A nanobody against 7,8-dihydroneopterin aldolase

The target is 7,8-dihydroneopterin aldolase from unclassified Bacillota: MDKIAINNISVFGYHGVLPSEQELGQEFQVSLVLGVDLSGLENDRLESVLDYRLAVDAVREIIQGSRCFLLETLAQRIARRLLSFPELQEVTVKVGKPHPPLPGVRGGVFVEIFRRQGEGLPCPEQLT

The starting nanobody, numbered sequentially along its chain, is: EVQLVESGGGTVQPGGSLRLSCEVSGTFFRILDMGWDRQAPGKQRELVATINRKDNTIYADSVKGRFAISRDKDKNTVYLEMNNLKPEDTAVYYCDVFYLDFISGRGKESWGQGTQVTVSS

A model of the two together, with the target as the first chain:
Amino acid sequence: MDKIAINNISVFGYHGVLPSEQELGQEFQVSLVLGVDLSGLENDRLESVLDYRLAVDAVREIIQGSRCFLLETLAQRIARRLLSFPELQEVTVKVGKPHPPLPGVRGGVFVEIFRRQGEGLPCPEQLT
Amino acid sequence: EVQLVESGGGTVQPGGSLRLSCEVSGTFFRILDMGWDRQAPGKQRELVATINRKDNTIYADSVKGRFAISRDKDKNTVYLEMNNLKPEDTAVYYCDVFYLDFISGRGKESWGQGTQVTVSS
Repeated sequence: MDKIAINNISVFGYHGVLPSEQELGQEFQVSLVLGVDLSGLENDRLESVLDYRLAVDAVREIIQGSRCFLLETLAQRIARRLLSFPELQEVTVKVGKPHPPLPGVRGGVFVEIFRRQGEGLPCPEQLT
Repeated sequence: EVQLVESGGGTVQPGGSLRLSCEVSGTFFRILDMGWDRQAPGKQRELVATINRKDNTIYADSVKGRFAISRDKDKNTVYLEMNNLKPEDTAVYYCDVFYLDFISGRGKESWGQGTQVTVSS
């Protein structure tokens, strides 16, 4: 499985359960590993491959969009949005708060999830 | 820039049905993914359903088997068929789109103003 890694996308957002998080916001960091098939590349054409710039844009839009209480929810929204790209076969999403308002937590709080195409919930008569 | 127009909301009795629709209009864009979120009073906005450009769908567990998302590619329109509605489905429903904006070259997200769905006897 060929992979594209996009590391340490930094986006300011207002996610969290604490009032200080919701009012003041904080930095969020997102790292992605995109599972793709790069063997079909021909003629250096953008329309024939995954445009990873859209993946970065999707992360920014989600972090800057509707607030979530949990990092797990945020990670799942990012993964679901990225799997809407037909070229993407699987994704690892790591999202976290490098400087959370938690006493004694010096390395941040991060959630990492893995999702694959076809691992979504079943739907009768779904076409793929 | 795109604009989203939602319709189809309203008040129904438990067990009833509604069909929401959302038309995306504008110039110089391409839709990548469409969907529906909802927000009940005092609750977080939650994902309801999404559909991508290959017609793959994802549903929240709470609506699976009762709701169906579909789209009309030619009209840039997404639909949500809501059946066997329950009081817990009462919320403002928002259409959501992720699209490529050809002017900026960027992926962008837009959502509508929302349409109220109320399930009460």

All structures and mutational effects here come from computational prediction, not measurement.

The first mutant is Asp96→Ser, at the base of the binder's CDR3, where the aspartate forms a salt bridge with target Arg81. With this mutation, predicted affinity stays about where it was, and the starting design remains the incumbent. The serine finds no stable partner and the binder shifts its pose, so either the bridge contributes little or the shift compensates.

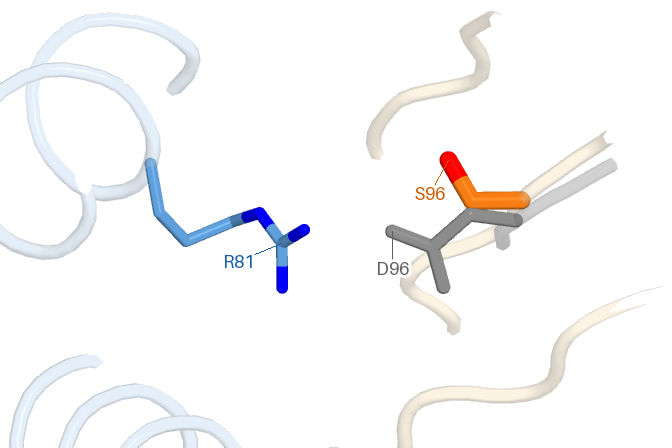
Asp96→Ser beside target Arg81, with the old side chain gray, the new one orange and target residues blue. Here and below, any dashes link polar atoms that lie close in one sampled model; the description keeps to bonds found in a majority of the models.

Ile58→Trp changes a CDR2 residue lying against Arg80, on a target helix. The prediction is strongly favorable, and this mutant becomes the incumbent. Tryptophan keeps the same partner, but its broad indole probably covers more of the arginine, whose aliphatic stem and flat, charged tip both suit an aromatic neighbor.

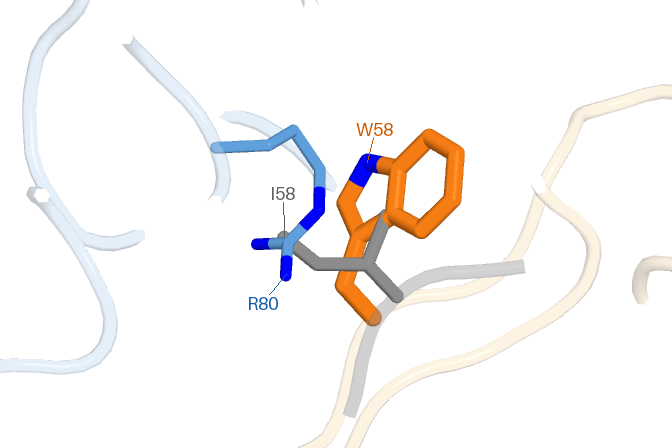
Ile58→Trp beside target Arg80.

In Asp33→Ser/Lys54→Asn/Trp58→Asp, the CDR1 aspartate starts out bridged to target Arg81 and against Ser84, the CDR2 lysine rests on target Pro86, and the tryptophan covers Arg80. When you put these into the binder, modelled affinity falls. Ser33 only grazes its neighbors, Asn54 stays on the proline, and Asp58 forms a salt bridge with Arg80. Charge pairing may be a poor substitute for the ring, though the other mutations could share the blame.

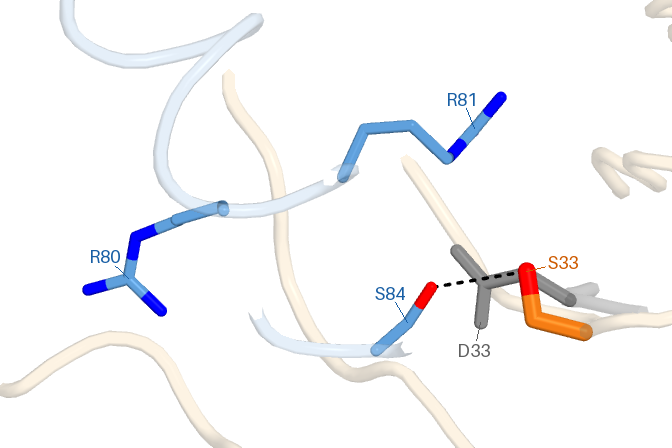
Asp33→Ser with target Arg80, Arg81 and Ser84.

Asp33→Ser/Met34→Gly/Trp58→Asn alters the same aspartate and tryptophan, plus a CDR1 methionine with no lasting target contact. With these, predicted affinity drops. Ser33 hydrogen-bonds to target Arg81 and Ser84, but Asn58 leaves Arg80, the pose moves, and the framework loses its hold on target Ser66, Phe69 and Arg77. The missing ring is again a suspect, and Gly34 could also loosen the nanobody's own fold.

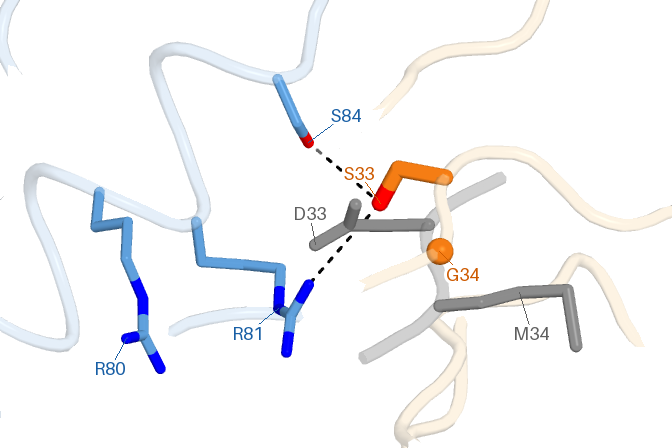
Asp33→Ser/Met34→Gly with target Arg80, Arg81 and Ser84.

Asp33→Ser/Ile103→Gly/Glu109→Leu pairs the CDR1 mutation with two in CDR3. Ile103 has no stable target contact, while Glu109 bridges to target Arg81 and lies against target Glu61, to which its backbone hydrogen-bonds. The combination is computed to be favorable and becomes the incumbent. Ser33 bonds to Ser84, Gly103 stays off the target, and Leu109 keeps both the packing and the backbone bond at Glu61. The gain comes despite losing both residues' bridges to Arg81, as well as contacts with target Asp57, Ser66 and Arg77. Removing an acid from beside Glu61 is a plausible reason, but no mutation is isolated here.

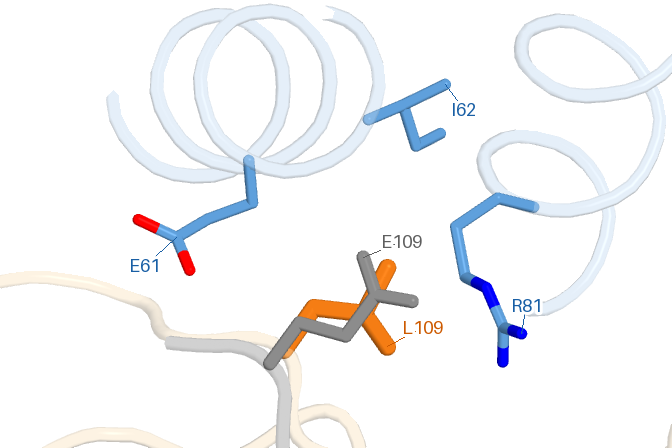
Glu109→Leu with target Glu61, Ile62 and Arg81.

Next is Leu32→Phe/Ser33→Glu/Asp96→Thr. The CDR1 leucine touches target Leu54, the serine bonds to Ser84, and the aspartate pairs with Arg81. Put these into the binder and expected affinity falls sharply. Phe32 reaches target Phe85 as well as Leu54, and Glu33 bridges to Arg81 while still bonding to Ser84, though Thr96 nearly loses the arginine. These contacts do not explain so large a loss, although two enlarged neighbors might strain CDR1.

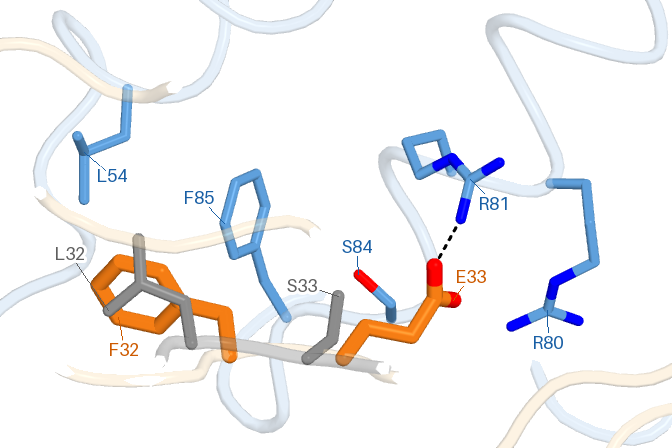
Leu32→Phe/Ser33→Glu with target Leu54, Arg81, Ser84 and Phe85.

Leu32→Tyr/Leu100→Phe/Lys108→Asn changes the leucine on target Leu54 and two CDR3 residues that merely brush target Leu54 and Glu61, respectively. With this set, modelled affinity declines. The new side chains make much the same contacts, but binder Arg106 no longer packs against target Asp57. An aromatic at position 32 has now appeared in two losing mutants, hinting that leucine fits better.

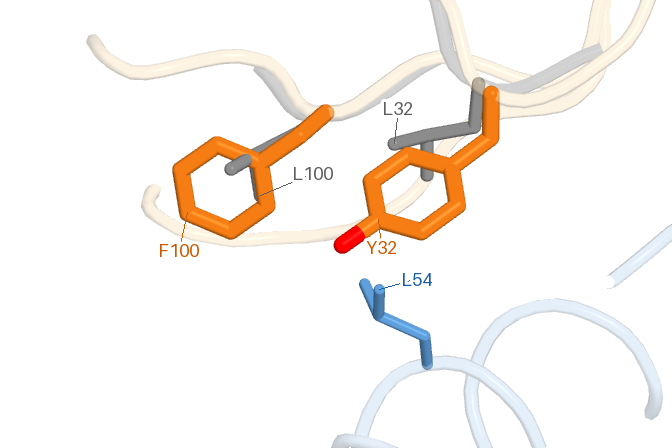
Leu32→Tyr/Leu100→Phe around target Leu54.

Leu100→Phe alone changes the CDR3 leucine at the edge of target Leu54. It has essentially no predicted effect, and the incumbent stays. The ring now packs against Leu54 without evident benefit, which points to position 32 or 108, or the combination, as the source of the previous loss.

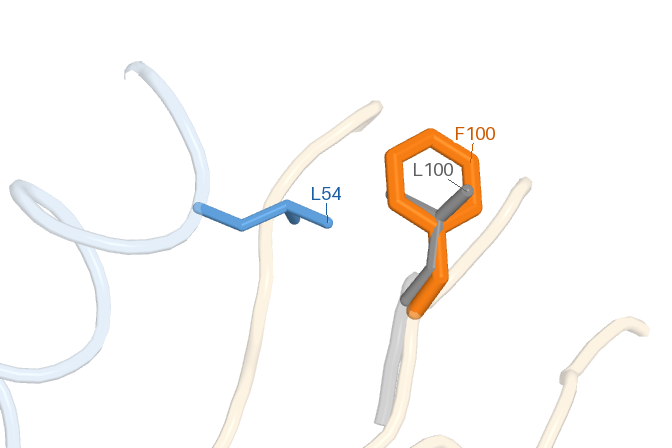
Leu100→Phe beside target Leu54.

In Ser33→Leu/Arg53→Tyr/Leu109→Glu, the serine's partner is target Ser84, the CDR2 arginine bridges to target Glu87, and the leucine sits on Glu61. When these go into the binder, computed affinity drops steeply. Leu33 touches Ser84 but loses the hydrogen bond, while Tyr53 lies on Pro86 and bonds to Glu87. Glu109 recovers its bridge to Arg81 but puts negative charge back beside Glu61. That repulsion and the lost serine bond are both likely costs.

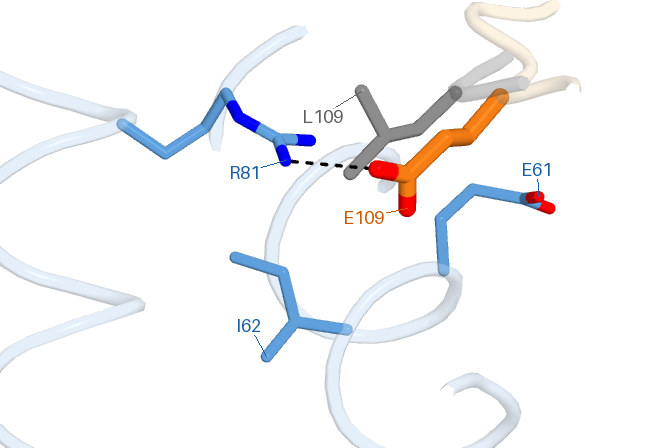
Leu109→Glu with target Glu61, Ile62 and Arg81.

Asn52→Phe/Lys54→Leu/Gly107→Asn involves both CDR2 and CDR3. Asn52 hydrogen-bonds to the backbone of target Ser84 and, like Lys54, touches Pro86, while the Gly107 backbone bonds to target Asp57. With these mutations, predicted affinity falls a long way. No reliable pose emerges, so the new contacts are unknown. Phenylalanine cannot supply the asparagine's side-chain hydrogen bond, and position 107 may have little room.

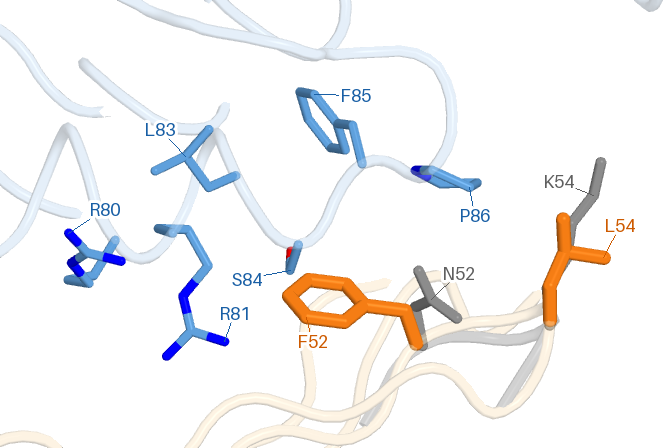
Asn52→Phe/Lys54→Leu laid onto the incumbent's pose, with target Ser84, Phe85 and Pro86.

Arg106→His changes a CDR3 residue that lies against target Asp57 and forms a salt bridge with it. The modelled effect is negligible, and the incumbent keeps its arginine. Histidine retains the packing and offers a hydrogen bond, so a neutral polar partner seems sufficient here.

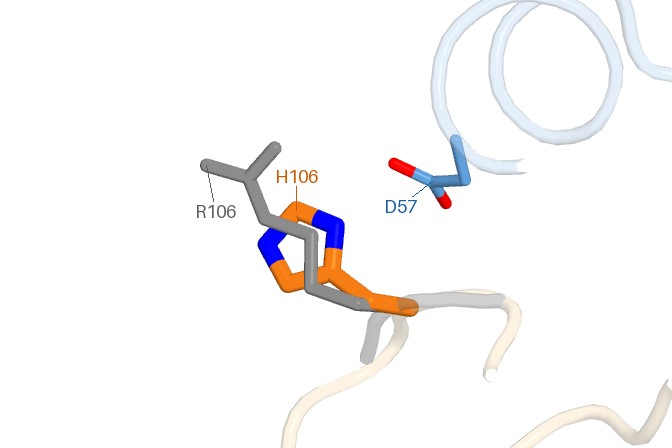
Arg106→His beside target Asp57.

Leu32→Asp/Asn52→Arg/Gly107→Asp puts charges at the binder's contacts with target Leu54, Ser84 and Pro86, and Asp57, respectively. Once they are in, expected affinity is far lower. Again the pose is too uncertain to read. In the earlier geometry, Asp32 would face a hydrophobic side chain, Asp107 would meet a like charge, and Arg52 would need considerably more space than asparagine.

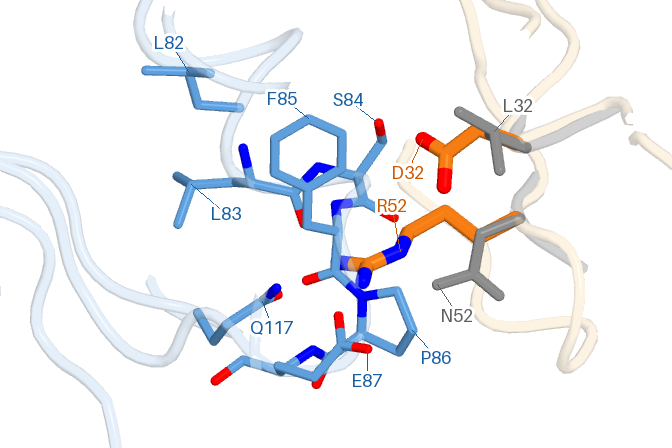
Leu32→Asp/Asn52→Arg laid onto the incumbent's pose, with target Ser84, Phe85, Pro86 and Glu87.

Leu109→Gly removes the side chain lying against target Glu61. With this single mutation, predicted affinity falls sharply. Glycine hardly reaches Glu61, the backbone hydrogen bond goes, and framework Gln44 leaves target Cys68, although binder Phe98 regains Asp57. Absence of charge is therefore not enough: the leucine probably supplies packing and steadies the backbone for its bond.

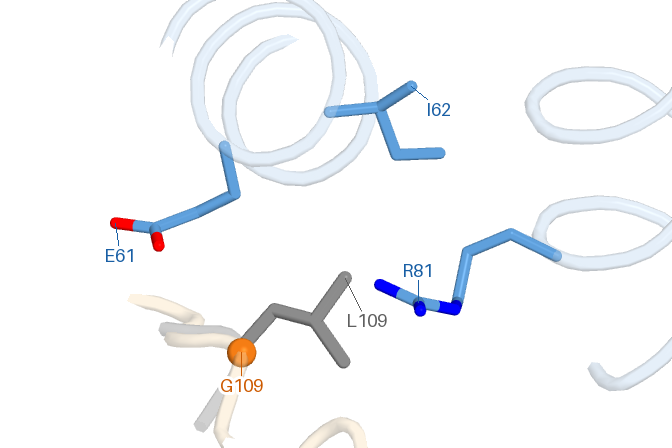
Leu109→Gly with target Glu61, Ile62 and Arg81.

In Arg53→Tyr/Tyr59→Gly/Lys108→Arg, the arginine starts out paired with target Glu87, the CDR2 tyrosine has no persistent target contact, and the lysine just reaches Glu61. The prediction is favorable, making this the incumbent. Tyr53 rests on Pro86 and hydrogen-bonds to Glu87, and Arg108 bridges to Glu61. Gly59 only skims target Leu121, but binder Thr57 now bonds to that residue's backbone, binder Ile69 packs against it, and binder Ala68 meets target Leu127. Removing the tyrosine may let the target's C-terminal tail settle closer, though the credit cannot be divided among the mutations.

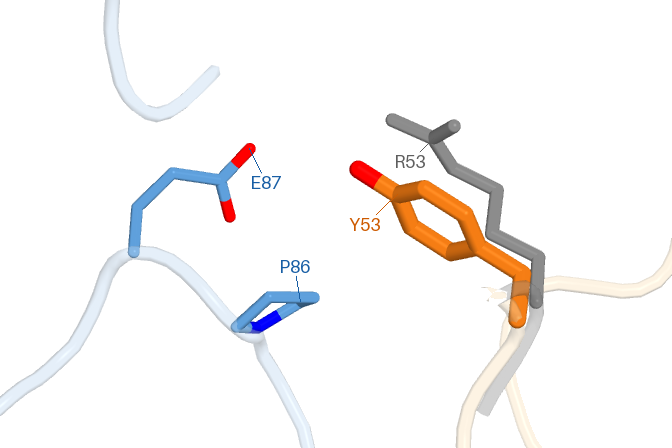
Arg53→Tyr with target Pro86 and Glu87.

Tyr53→Arg/Gly107→Ser/Leu109→Glu alters the tyrosine on target Pro86 and Glu87, the glycine bonded to Asp57, and the leucine on Glu61. When you introduce these, modelled affinity drops heavily. Arg53 bridges to Glu87 and Glu109 to Arg81, both CDR3 backbone bonds survive, and the framework gains contacts with target Arg77. Binder Phe98 does leave target Leu54, and Gln44 leaves Cys68. The contacts account poorly for the size of the loss, but Glu109 and a side chain at 107 have both featured in earlier large losses.

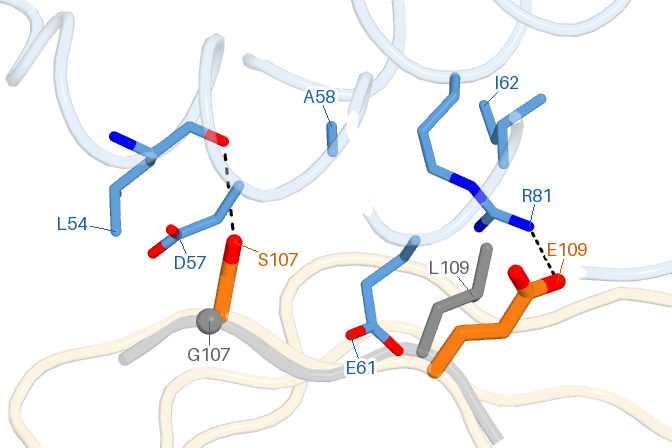
Gly107→Ser/Leu109→Glu with target Asp57, Glu61 and Arg81.

Trp58→Thr/Phe98→Ile/Arg108→Ser replaces the ring on target Arg80, the CDR3 ring nestled among target Leu54, Ala58 and Phe85, and the arginine paired with Glu61. With these, computed affinity is much reduced, and no dependable pose is found. Smaller side chains presumably cannot maintain those contacts, but their separate costs are unknown.

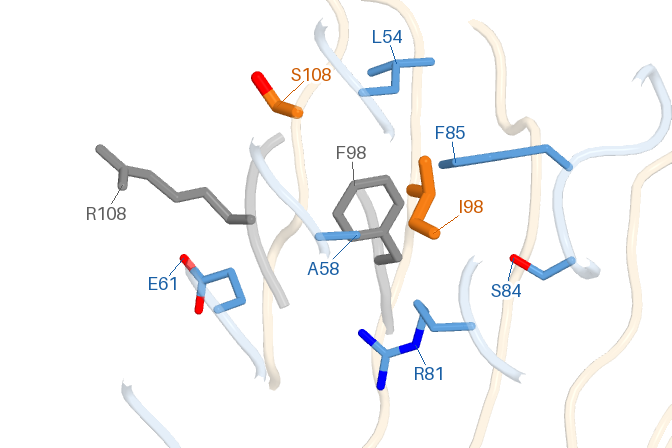
Phe98→Ile/Arg108→Ser with target Leu54, Ala58, Glu61 and Phe85.

The best design is thus the incumbent established by Arg53→Tyr/Tyr59→Gly/Lys108→Arg, which also carries Ile58→Trp and Asp33→Ser/Ile103→Gly/Glu109→Leu. Its interface is confidently modelled, and it is predicted to bind far better than the starting nanobody.

Its sequence is: EVQLVESGGGTVQPGGSLRLSCEVSGTFFRILSMGWDRQAPGKQRELVATINYKDNTWGADSVKGRFAISRDKDKNTVYLEMNNLKPEDTAVYYCDVFYLDFGSGRGRLSWGQGTQVTVSS

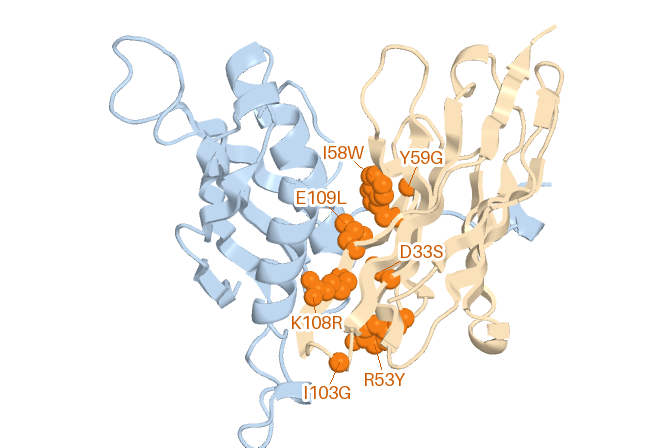
The final complex, with the target pale blue, the binder pale orange and side chains that differ from the start as orange spheres.

The predictions most clearly favor tryptophan at binder position 58, over target Arg80, and leucine at 109, against target Glu61, since single mutations support both. With less certainty, they favor keeping Leu32 and Phe98 on the hydrophobic patch around target Leu54, the small polar Ser33 and Asn52 bonded to target Ser84, and Gly107 at target Asp57. Tyr53 against target Pro86 and Glu87, Arg108 paired with Glu61, and Gly59 near the target's tail are supported as a group. Positions 96, 100 and 106 each tolerate the single substitution tested.

The predictions argue against glycine at 109 and, from combined mutants, against glutamate there, small polar residues at 58, aromatics or an acid at 32, bulk at 33 or 52, and any of the side chains tried at 107. Although this target surface is rich in charge, extra salt bridges are an unreliable guide, and the models generally prefer side chains that pack well against the charged residues while preserving the backbone hydrogen bonds.